The nanobody in this study covers a mostly helical surface of FliS, a flagellar export chaperone from a Planctomycetota bacterium. The patch combines leucines, a phenylalanine and a valine with small polar side chains and several glutamates, and an adjoining loop contributes an aspartate. All structures and binding outcomes described here are computational predictions, and none comes from an experiment.

Target sequence: MNPKNAAAAYKQDTFENAPPLKIVRMLYAGAIRFLDRAVGCDAADTSSRFAYWVGRADAIVCELRIALKEPTGGDEALKQNLDELYRFVEERLCTAMTEHSEEPVAEARSVLATLLEAWDQLQVNQVSTQP

Starting nanobody: QVQLQESGGGLVQAGGSLRLSCKASGITLSKYLMTWYRQAPGKERELVALILRDRVTLTVDSVKGRFTISRDNVQNTVYLEMNNLKPEDTAVYYCNAKHLSSGINYWGQGTQVTVSS

A model of the two together, with the target as the first chain:
């Protein structure tokens, strides 16, 4: 399975009947689950599936970052900050794969878990209703 | 050994301002994701704002444009500037530090903010 296509396939196969507002939360949860599987592997053992699971999570984060570029009329400052958070996550996952190390995976997971918790409260794709 | 001490809460009239402080000891802030939460009576605790590193910040929609999170690495302190306060902002505000590499959360004791009409 090509890890770079995994996010698109995961999204279609898992979320076909899900309400649209729920999809991003499911992507965060999926990325976190893949990172948890990666931590279950021996990162130092290059024959393990560590890099495979990190790659699957990385593909989801890439989709999330690309989705920020959709012309939805949302809060552009918020989208810029999310882009920087996603880039932090992507950099840590790249480091995890190149250095065969679990610590950057845990750092990425910490950020994703917090974003999952807060997602509905951020209202990324809605026009502000405040006066 | 890790301790978070909130201060700056109190009673304020609607439309007023407060600045909450969270002084950290036993940690270096740069290794943590710093977050403000609040809990109103009868409600679940909710995230309000977060800061990663020196400058990447997010705030939730209900406080956007009114609250600003920031930090001072010299003072080892995180701030929440709250402007144009509304009665619905009444809650206990908690500082949280999540250690990035372990995911372990540390919580302060909370500071009460009461906004009267």
């Amino acid at each position: 399975m090509n890890p770079k296509n995994a996010a698109a396939a995961y999204k279609q196969d898992t979320f076909e009947n899900a309400p649209p507002l729920k999809i991003v939360r499911m992507l965060y949860a999926g990325a976190i689950r893949f990172l948890d599987r990666a931590v279950g592997c021996d990162a130092a053992d290059t024959s393990s599936r560590f890099a495979y699971w990190v790659g699957r999570a990385d593909a989801i984060v890439c989709e999330l970052r690309i989705a920020l570029k959709e012309p939805t009329g949302g809060d552009e400052a918020l989208k810029q900050n999310l882009d920087e958070l996603y880039r932090f996550v992507e950099e840590r996952l790249c480091t995890a794969m190149t250095e065969h190390s679990e610590e950057p995976v845990a750092e990425a997971r910490s950020v994703l878990a917090t974003l999952l918790e807060a997602w509905d409260q951020l209202q990324v794709n809605q026009v502000s209703t405040q006066p | 050994q890790v301790q978070l001490q909130e201060s700056g809460g109190g009673l304020v009239q609607a439309g007023g301002s407060l600045r909450l402080s969270c002084k950290a000891s036993g940690i270096t802030l740069s290794k943590y994701l710093m977050t403000w939460y609040r809990q109103a009576p009868g409600k679940e605790r909710e995230l309000v704002a977060l800061i990663l590193r020196d400058r990447v910040t997010l705030t939730v929609d209900s406080v956007k444009g009114r609250f600003t999170i920031s930090r001072d690495n010299v003072q080892n302190t995180v701030y929440l500037e709250m402007n144009n306060l509304k009665p619905e902002d009444t809650a206990v505000y908690y500082c949280n530090a999540k250690h990035l590499s372990s995911g372990i959360n540390y919580w302060g004791q909370g500071t009460q903010v009461t906004v009267s009409s």

Residues are numbered sequentially along each chain, not by an antibody scheme. At the start, the binder's CDR2 loop lies against target Asn81, Glu84, Leu85 and Phe88. CDR1 meets target Thr114, CDR3 reaches Glu103, Glu107 and Ser110, and the framework extends the interface to residues including Asp75, Glu117 and Ala118. Each design is made from, and compared with, the best one so far, called the working design. All mutations are in the binder.

## Design 1: L33I, L52I and V56A

The first design combines L33I, L52I and V56A, and the prediction is greatly enhanced binding. In CDR1, Leu33 touches only target Thr114, whereas Ile33 also reaches Ser110 and Val111. In CDR2, Ile52 keeps the leucine's contact with target Leu85 and trades Phe88 for Val111. The smaller Ala56 stays against target Leu85 but lets go of Glu84.

Isoleucine branches closer to the backbone than leucine, and that shape may fit better around target Val111, although no single mutation can be given the credit. All three are carried forward.

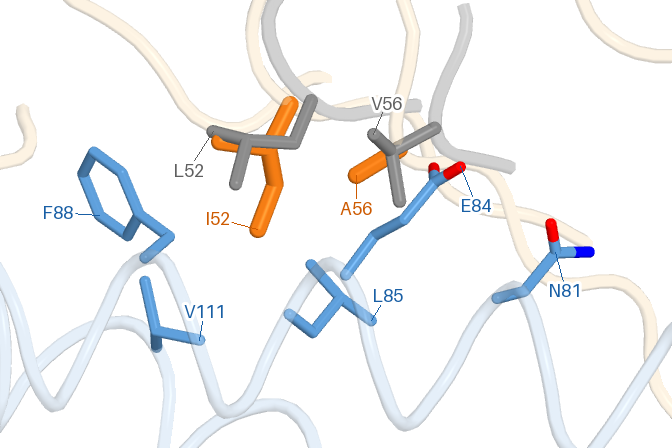
V56A and L52I near target Leu85, Phe88 and Val111, with old side chains in gray, new ones in orange and target residues in blue. In every panel, a dashed line is a polar contact in that particular model; the discussion ignores those that don't recur across predictions.

## Design 2: A56N

Judged against the working design, A56N confers diminished predicted binding. Both side chains rest against target Leu85, but elsewhere binder Lys98 loses contact with target Ser110. A polar amide is plausibly a poorer neighbor for leucine than a methyl group is. Ala56 stays.

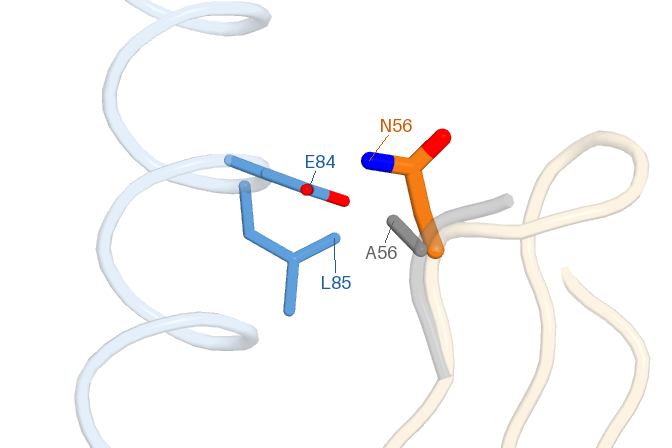
A56N beside target Glu84 and Leu85.

## Design 3: D54E and S101A

With D54E and S101A installed, the nanobody is expected to be a superior binder. Position 54 in CDR2 has no stable contact with the target as either residue, and position 101 in CDR3 touches target Glu103 before and after. The visible gain is a hydrogen bond from binder Lys98 to target Thr114.

A small adjustment of CDR3 could be responsible, but the contacts do not reveal which mutation matters. Both join the working design.

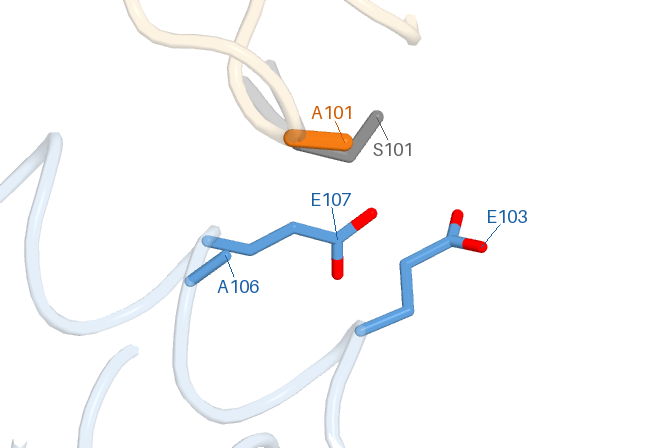
S101A with target Glu103, Ala106 and Glu107.

## Design 4: L58M, L100S and A101N

L58M, L100S and A101N together give a far worse predicted binder. In the working design, Leu58 of CDR2 touches target Leu82 and Ala101 touches target Glu103. Binder Leu100 lies against target Phe88 and Glu107 and has a backbone hydrogen bond with Ser110.

The mutant cannot be placed reliably on the target, so there are no new contacts to interpret. Serine removes much of the nonpolar surface at position 100, but any of the three mutations could contribute. None is kept.

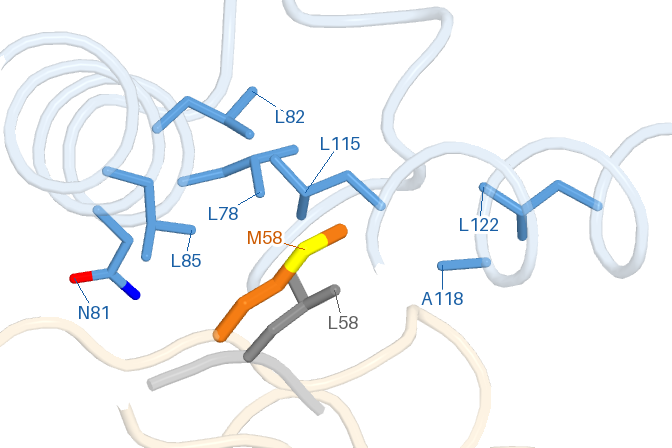
L58M among target Leu78, Leu82, Leu85 and Leu122.

## Design 5: L100N

For L100N alone, the prediction is sharply reduced binding. Where leucine meets target Phe88, Glu107 and Ser110, asparagine leaves the whole binding arrangement uncertain. The two side chains have similar branching but very different polarity, which suggests that nonpolar character is part of what this site needs. Leu100 remains.

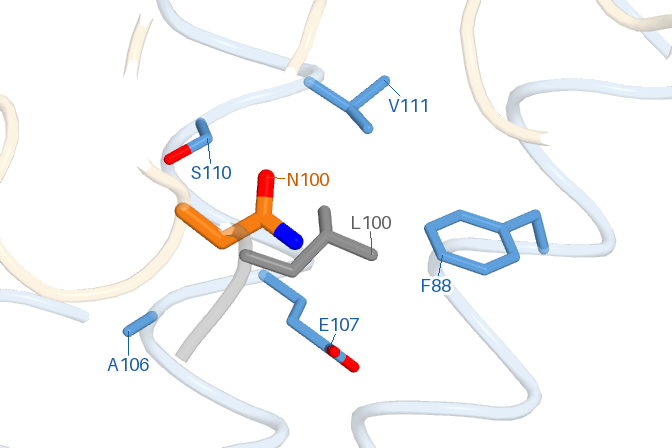
L100N near target Phe88, Glu107, Ser110 and Val111.

## Design 6: R55D

Compared with the working design, R55D weakens computed binding. Arg55 in CDR2 only grazes target Glu84, but aspartate puts a negative charge close to that glutamate. Repulsion is the likely cost, and a new contact between binder Leu58 and target Leu78 does not make up for it. Charges act at a distance, so even a residue with little direct contact can matter. Arg55 is retained.

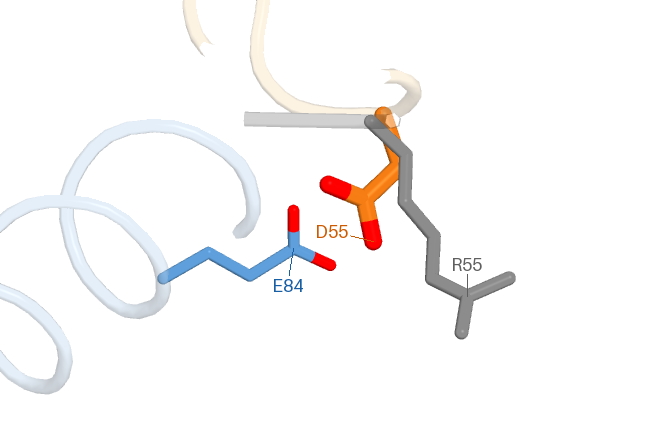
R55D and target Glu84.

## Design 7: R53L, A56M and T57L

With R53L, A56M and T57L in CDR2, the nanobody is predicted to be an inferior binder. Leu53 keeps the arginine's contact with target Phe88 and removes a positive charge near target Arg92. Met56 still touches target Leu85. Thr57 only brushes target Asn81 and Leu85, while Leu57 makes a backbone hydrogen bond with Asn81.

These local changes look harmless, yet binder Ile33 loses target Val111, and binder Lys98 loses both its Ser110 contact and its Thr114 hydrogen bond. The altered loop may shift how the whole nanobody sits. The working design is unchanged.

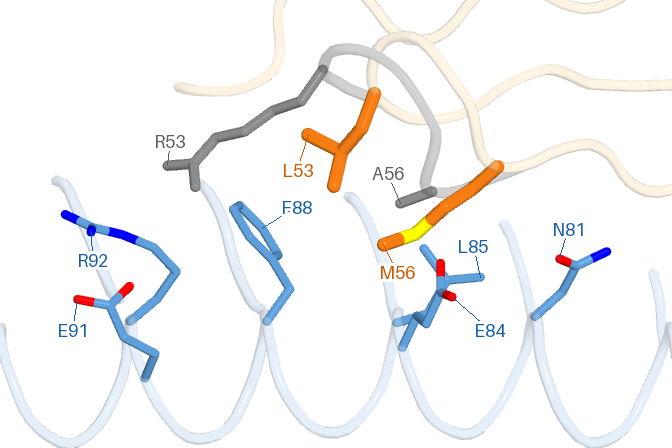
A56M and R53L with target Glu84, Leu85, Phe88 and Arg92.

## Design 8: R53Y

R53Y makes a worse binder in the prediction. Like arginine, tyrosine lies against target Phe88, and it brings no positive charge close to target Arg92. Pairing aromatic rings while relieving repulsion sounds favorable, so the contacts do not explain this result. The mutation is dropped.

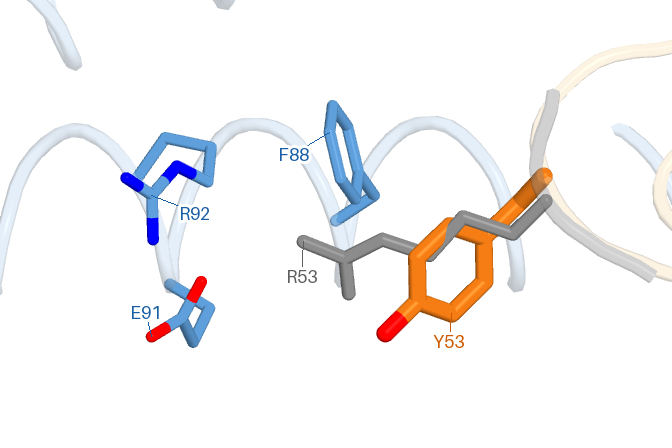
R53Y beside target Phe88, Glu91 and Arg92.

## Design 9: L58I and L100I

Next come L58I and L100I, and the predicted effect is much reduced binding. Ile58 keeps target Leu82 and adds Asn81 and Leu85. Ile100 retains target Glu107 and the backbone hydrogen bond with Ser110 but loses Phe88, while binder Lys98 separates from Ser110.

Moving the branch point at position 100 may spoil the fit of CDR3, though the two mutations are not tested separately. Extra contacts at one position evidently do not guarantee a better design. Both leucines stay.

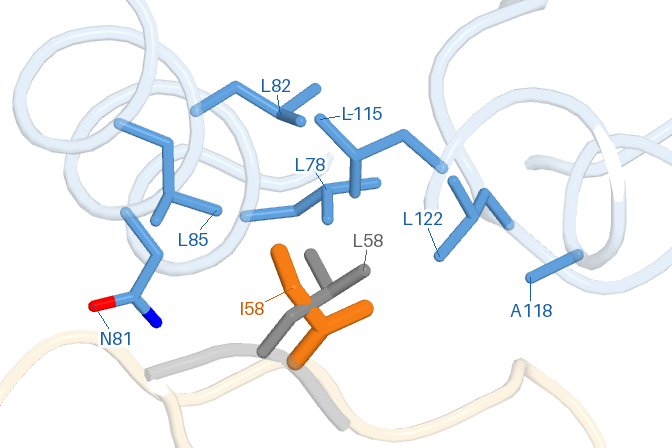
L58I among target Asn81, Leu82, Leu85 and their neighbors.

## Design 10: L100H

Set against the working design, L100H confers greatly diminished predicted binding. Leucine's contacts with target Phe88, Glu107 and Ser110 give way to a complex too uncertain to read. Histidine is flat and fairly polar, and probably substitutes poorly for a branched hydrocarbon. It is not adopted.

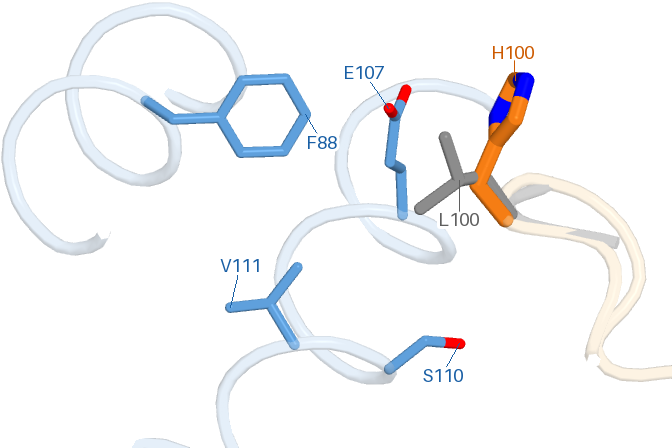
L100H with target Phe88, Glu107, Ser110 and Val111.

## Design 11: A101L

With A101L in place, the nanobody is expected to be a far inferior binder. Alanine touches target Glu103, and leucine reaches Glu107 as well. Elsewhere, binder Asp61 gains a contact with target Asn125.

One possible explanation is that the larger hydrophobic group screens these glutamates from water without offering them a polar partner. It may also crowd the loop. Ala101 is kept.

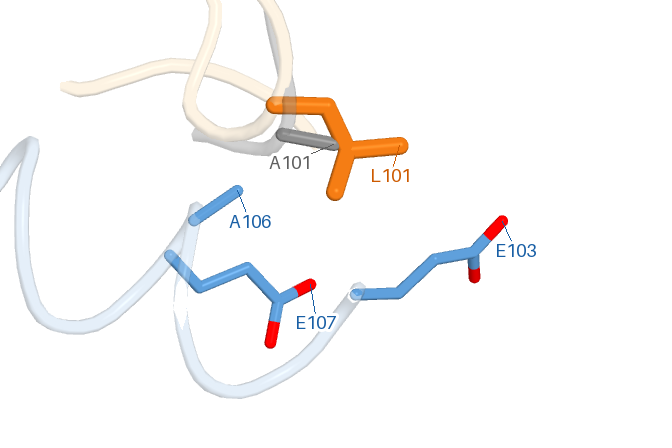
A101L near target Glu103, Ala106 and Glu107.

## Design 12: L50W

L50W yields a much worse predicted binder. Leu50 in CDR2 makes only glancing contact with target Leu85, Thr114 and Leu115, and with tryptophan no dependable complex emerges. Light contact need not mean there is room to spare, and the large indole ring probably does not fit. Leu50 stays.

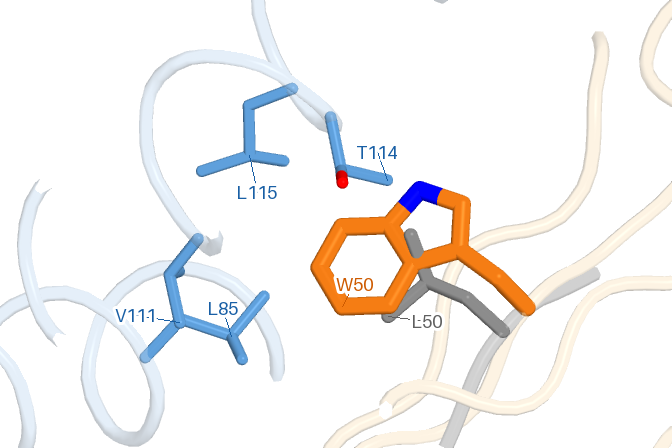
L50W with target Leu85, Val111, Thr114 and Leu115.

## Design 13: T57Y, L100K and A101E

For T57Y, L100K and A101E, the prediction is a large drop in binding. The nanobody's placement becomes unreliable, so the former contacts, including those of CDR3 with target Phe88, Glu103 and Glu107, cannot be followed.

Lysine puts a charge where leucine meets an aromatic ring, glutamate brings a negative charge toward target Glu103, and tyrosine adds bulk near target Asn81 and Leu85. Each is a plausible liability, and all are discarded.

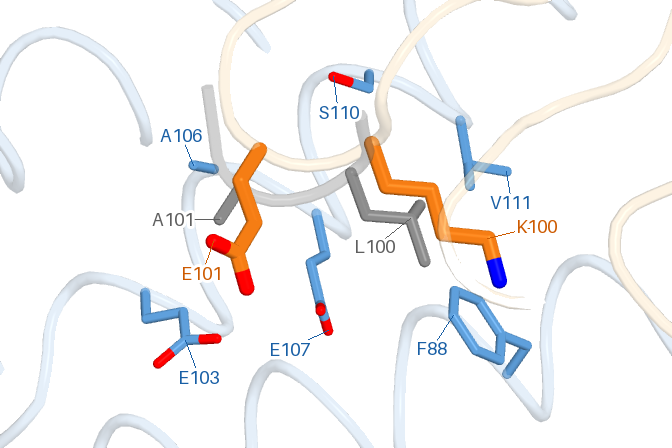
L100K and A101E near target Phe88, Glu103, Glu107 and Ser110.

## Design 14: I33E

Relative to the working design, I33E confers far weaker computed binding. Ile33 sits against target Ser110, Val111 and Thr114, whereas the glutamate variant has no trustworthy position on the target. Burying a carboxylate there would likely cost it its surrounding water, with no positive charge among those residues to compensate. Ile33 remains.

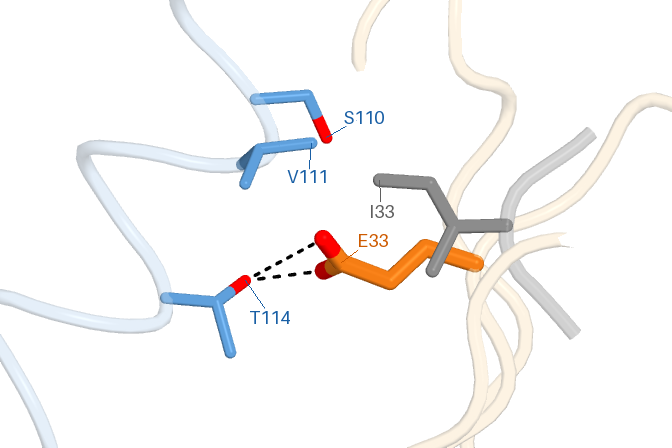
I33E beside target Ser110, Val111 and Thr114.

## Design 15: L100Y

Carrying L100Y, the nanobody is predicted to be a far poorer binder. Tyrosine preserves the contact with target Glu107 and the backbone hydrogen bond with Ser110, but loses Phe88. Binder Leu58 meanwhile picks up target Leu78.

Together with the asparagine and histidine results, this suggests that position 100 depends on leucine's size and shape as well as its hydrophobicity. The working design keeps Leu100.

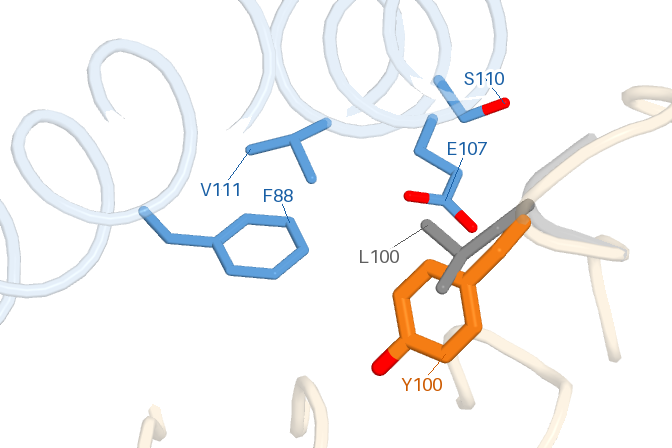
L100Y among target Phe88, Glu107, Ser110 and Val111.

## Design 16: A56N

A56N, now in a background containing Glu54 and Ala101, gives a far worse predicted binder. Asn56 keeps alanine's contact with target Leu85 and adds a hydrogen bond to Glu84, while binder Leu58 gains target Asn81.

These gains do not explain why the setback is larger than in design 2. Still, an interface hydrogen bond replaces bonds to water and may bring little net benefit, and both results fit a preference for a small nonpolar residue. Ala56 is retained.

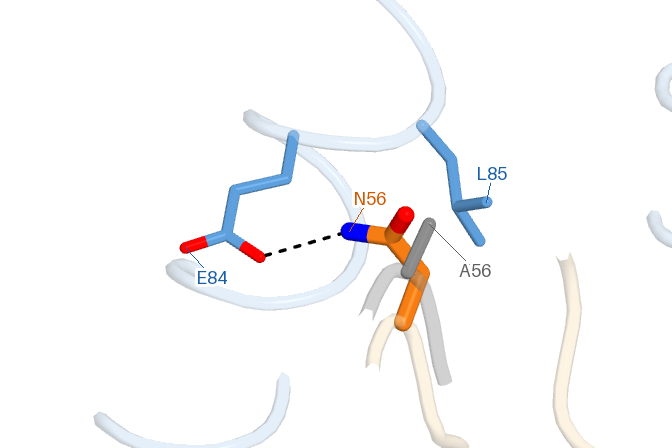
A56N with target Glu84 and Leu85.

## Design 17: R53N

For R53N, the prediction is enhanced binding. Arg53 lies against target Phe88 but holds its positive charge near target Arg92. The shorter, neutral asparagine removes that pairing and only skims Phe88.

Relief of repulsion cannot be the whole explanation, since tyrosine also removes the charge and fares worse. The position may favor a side chain that is both neutral and compact. R53N is carried forward.

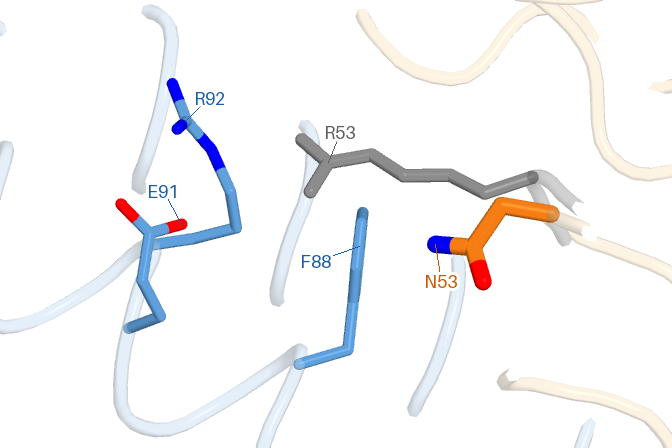
R53N near target Phe88, Glu91 and Arg92.

## The final design

Design 17 is the best overall, with far better predicted binding than the starting nanobody and a confidently modelled interface. It carries L33I, L52I, R53N, D54E, V56A and S101A.

Final sequence: QVQLQESGGGLVQAGGSLRLSCKASGITLSKYIMTWYRQAPGKERELVALIINERATLTVDSVKGRFTISRDNVQNTVYLEMNNLKPEDTAVYYCNAKHLASGINYWGQGTQVTVSS

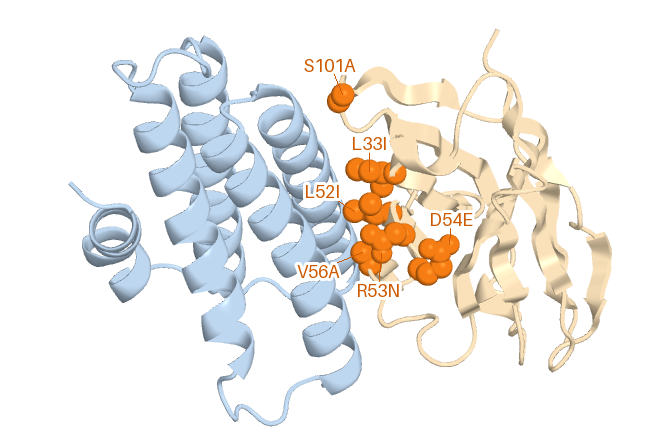
The whole final complex, with the target in pale blue, the binder in pale orange and side chains that differ from the start as orange spheres.

## What this target wants from a binder

The predictions favor modestly sized hydrophobic side chains against the target's helices. Binder Ile33 covers target Ser110, Val111 and Thr114, binder Ile52 spans Leu85, Phe88 and Val111, and binder Ala56 rests on Leu85. In CDR3, they favor leucine at 100 followed by a small residue such as alanine. Every design that replaces Leu100 fares far worse. In the final complex it engages target Glu107 and Ser110 without a clear Phe88 contact, so that ring alone is unlikely to explain the preference.

Polar contacts complete the modelled interface. Binder Arg55 forms a salt bridge with target Glu84, and binder Lys98 hydrogen-bonds to target Thr114. Compact, neutral asparagine is the best residue tried at binder position 53. In the framework, Tyr37 hydrogen-bonds to target Glu117, Leu47 touches target Ala118 and Lys64 pairs with target Asp75, although no mutation tests these three or Lys98.

The predictions argue against negative charge at binder positions 33 and 55, asparagine at 56, and polar or aromatic replacements at 100. They also disfavor bulky substitutions such as tryptophan at 50, tyrosine at 53 and leucine at 101, even where the new side chain touches more of the target.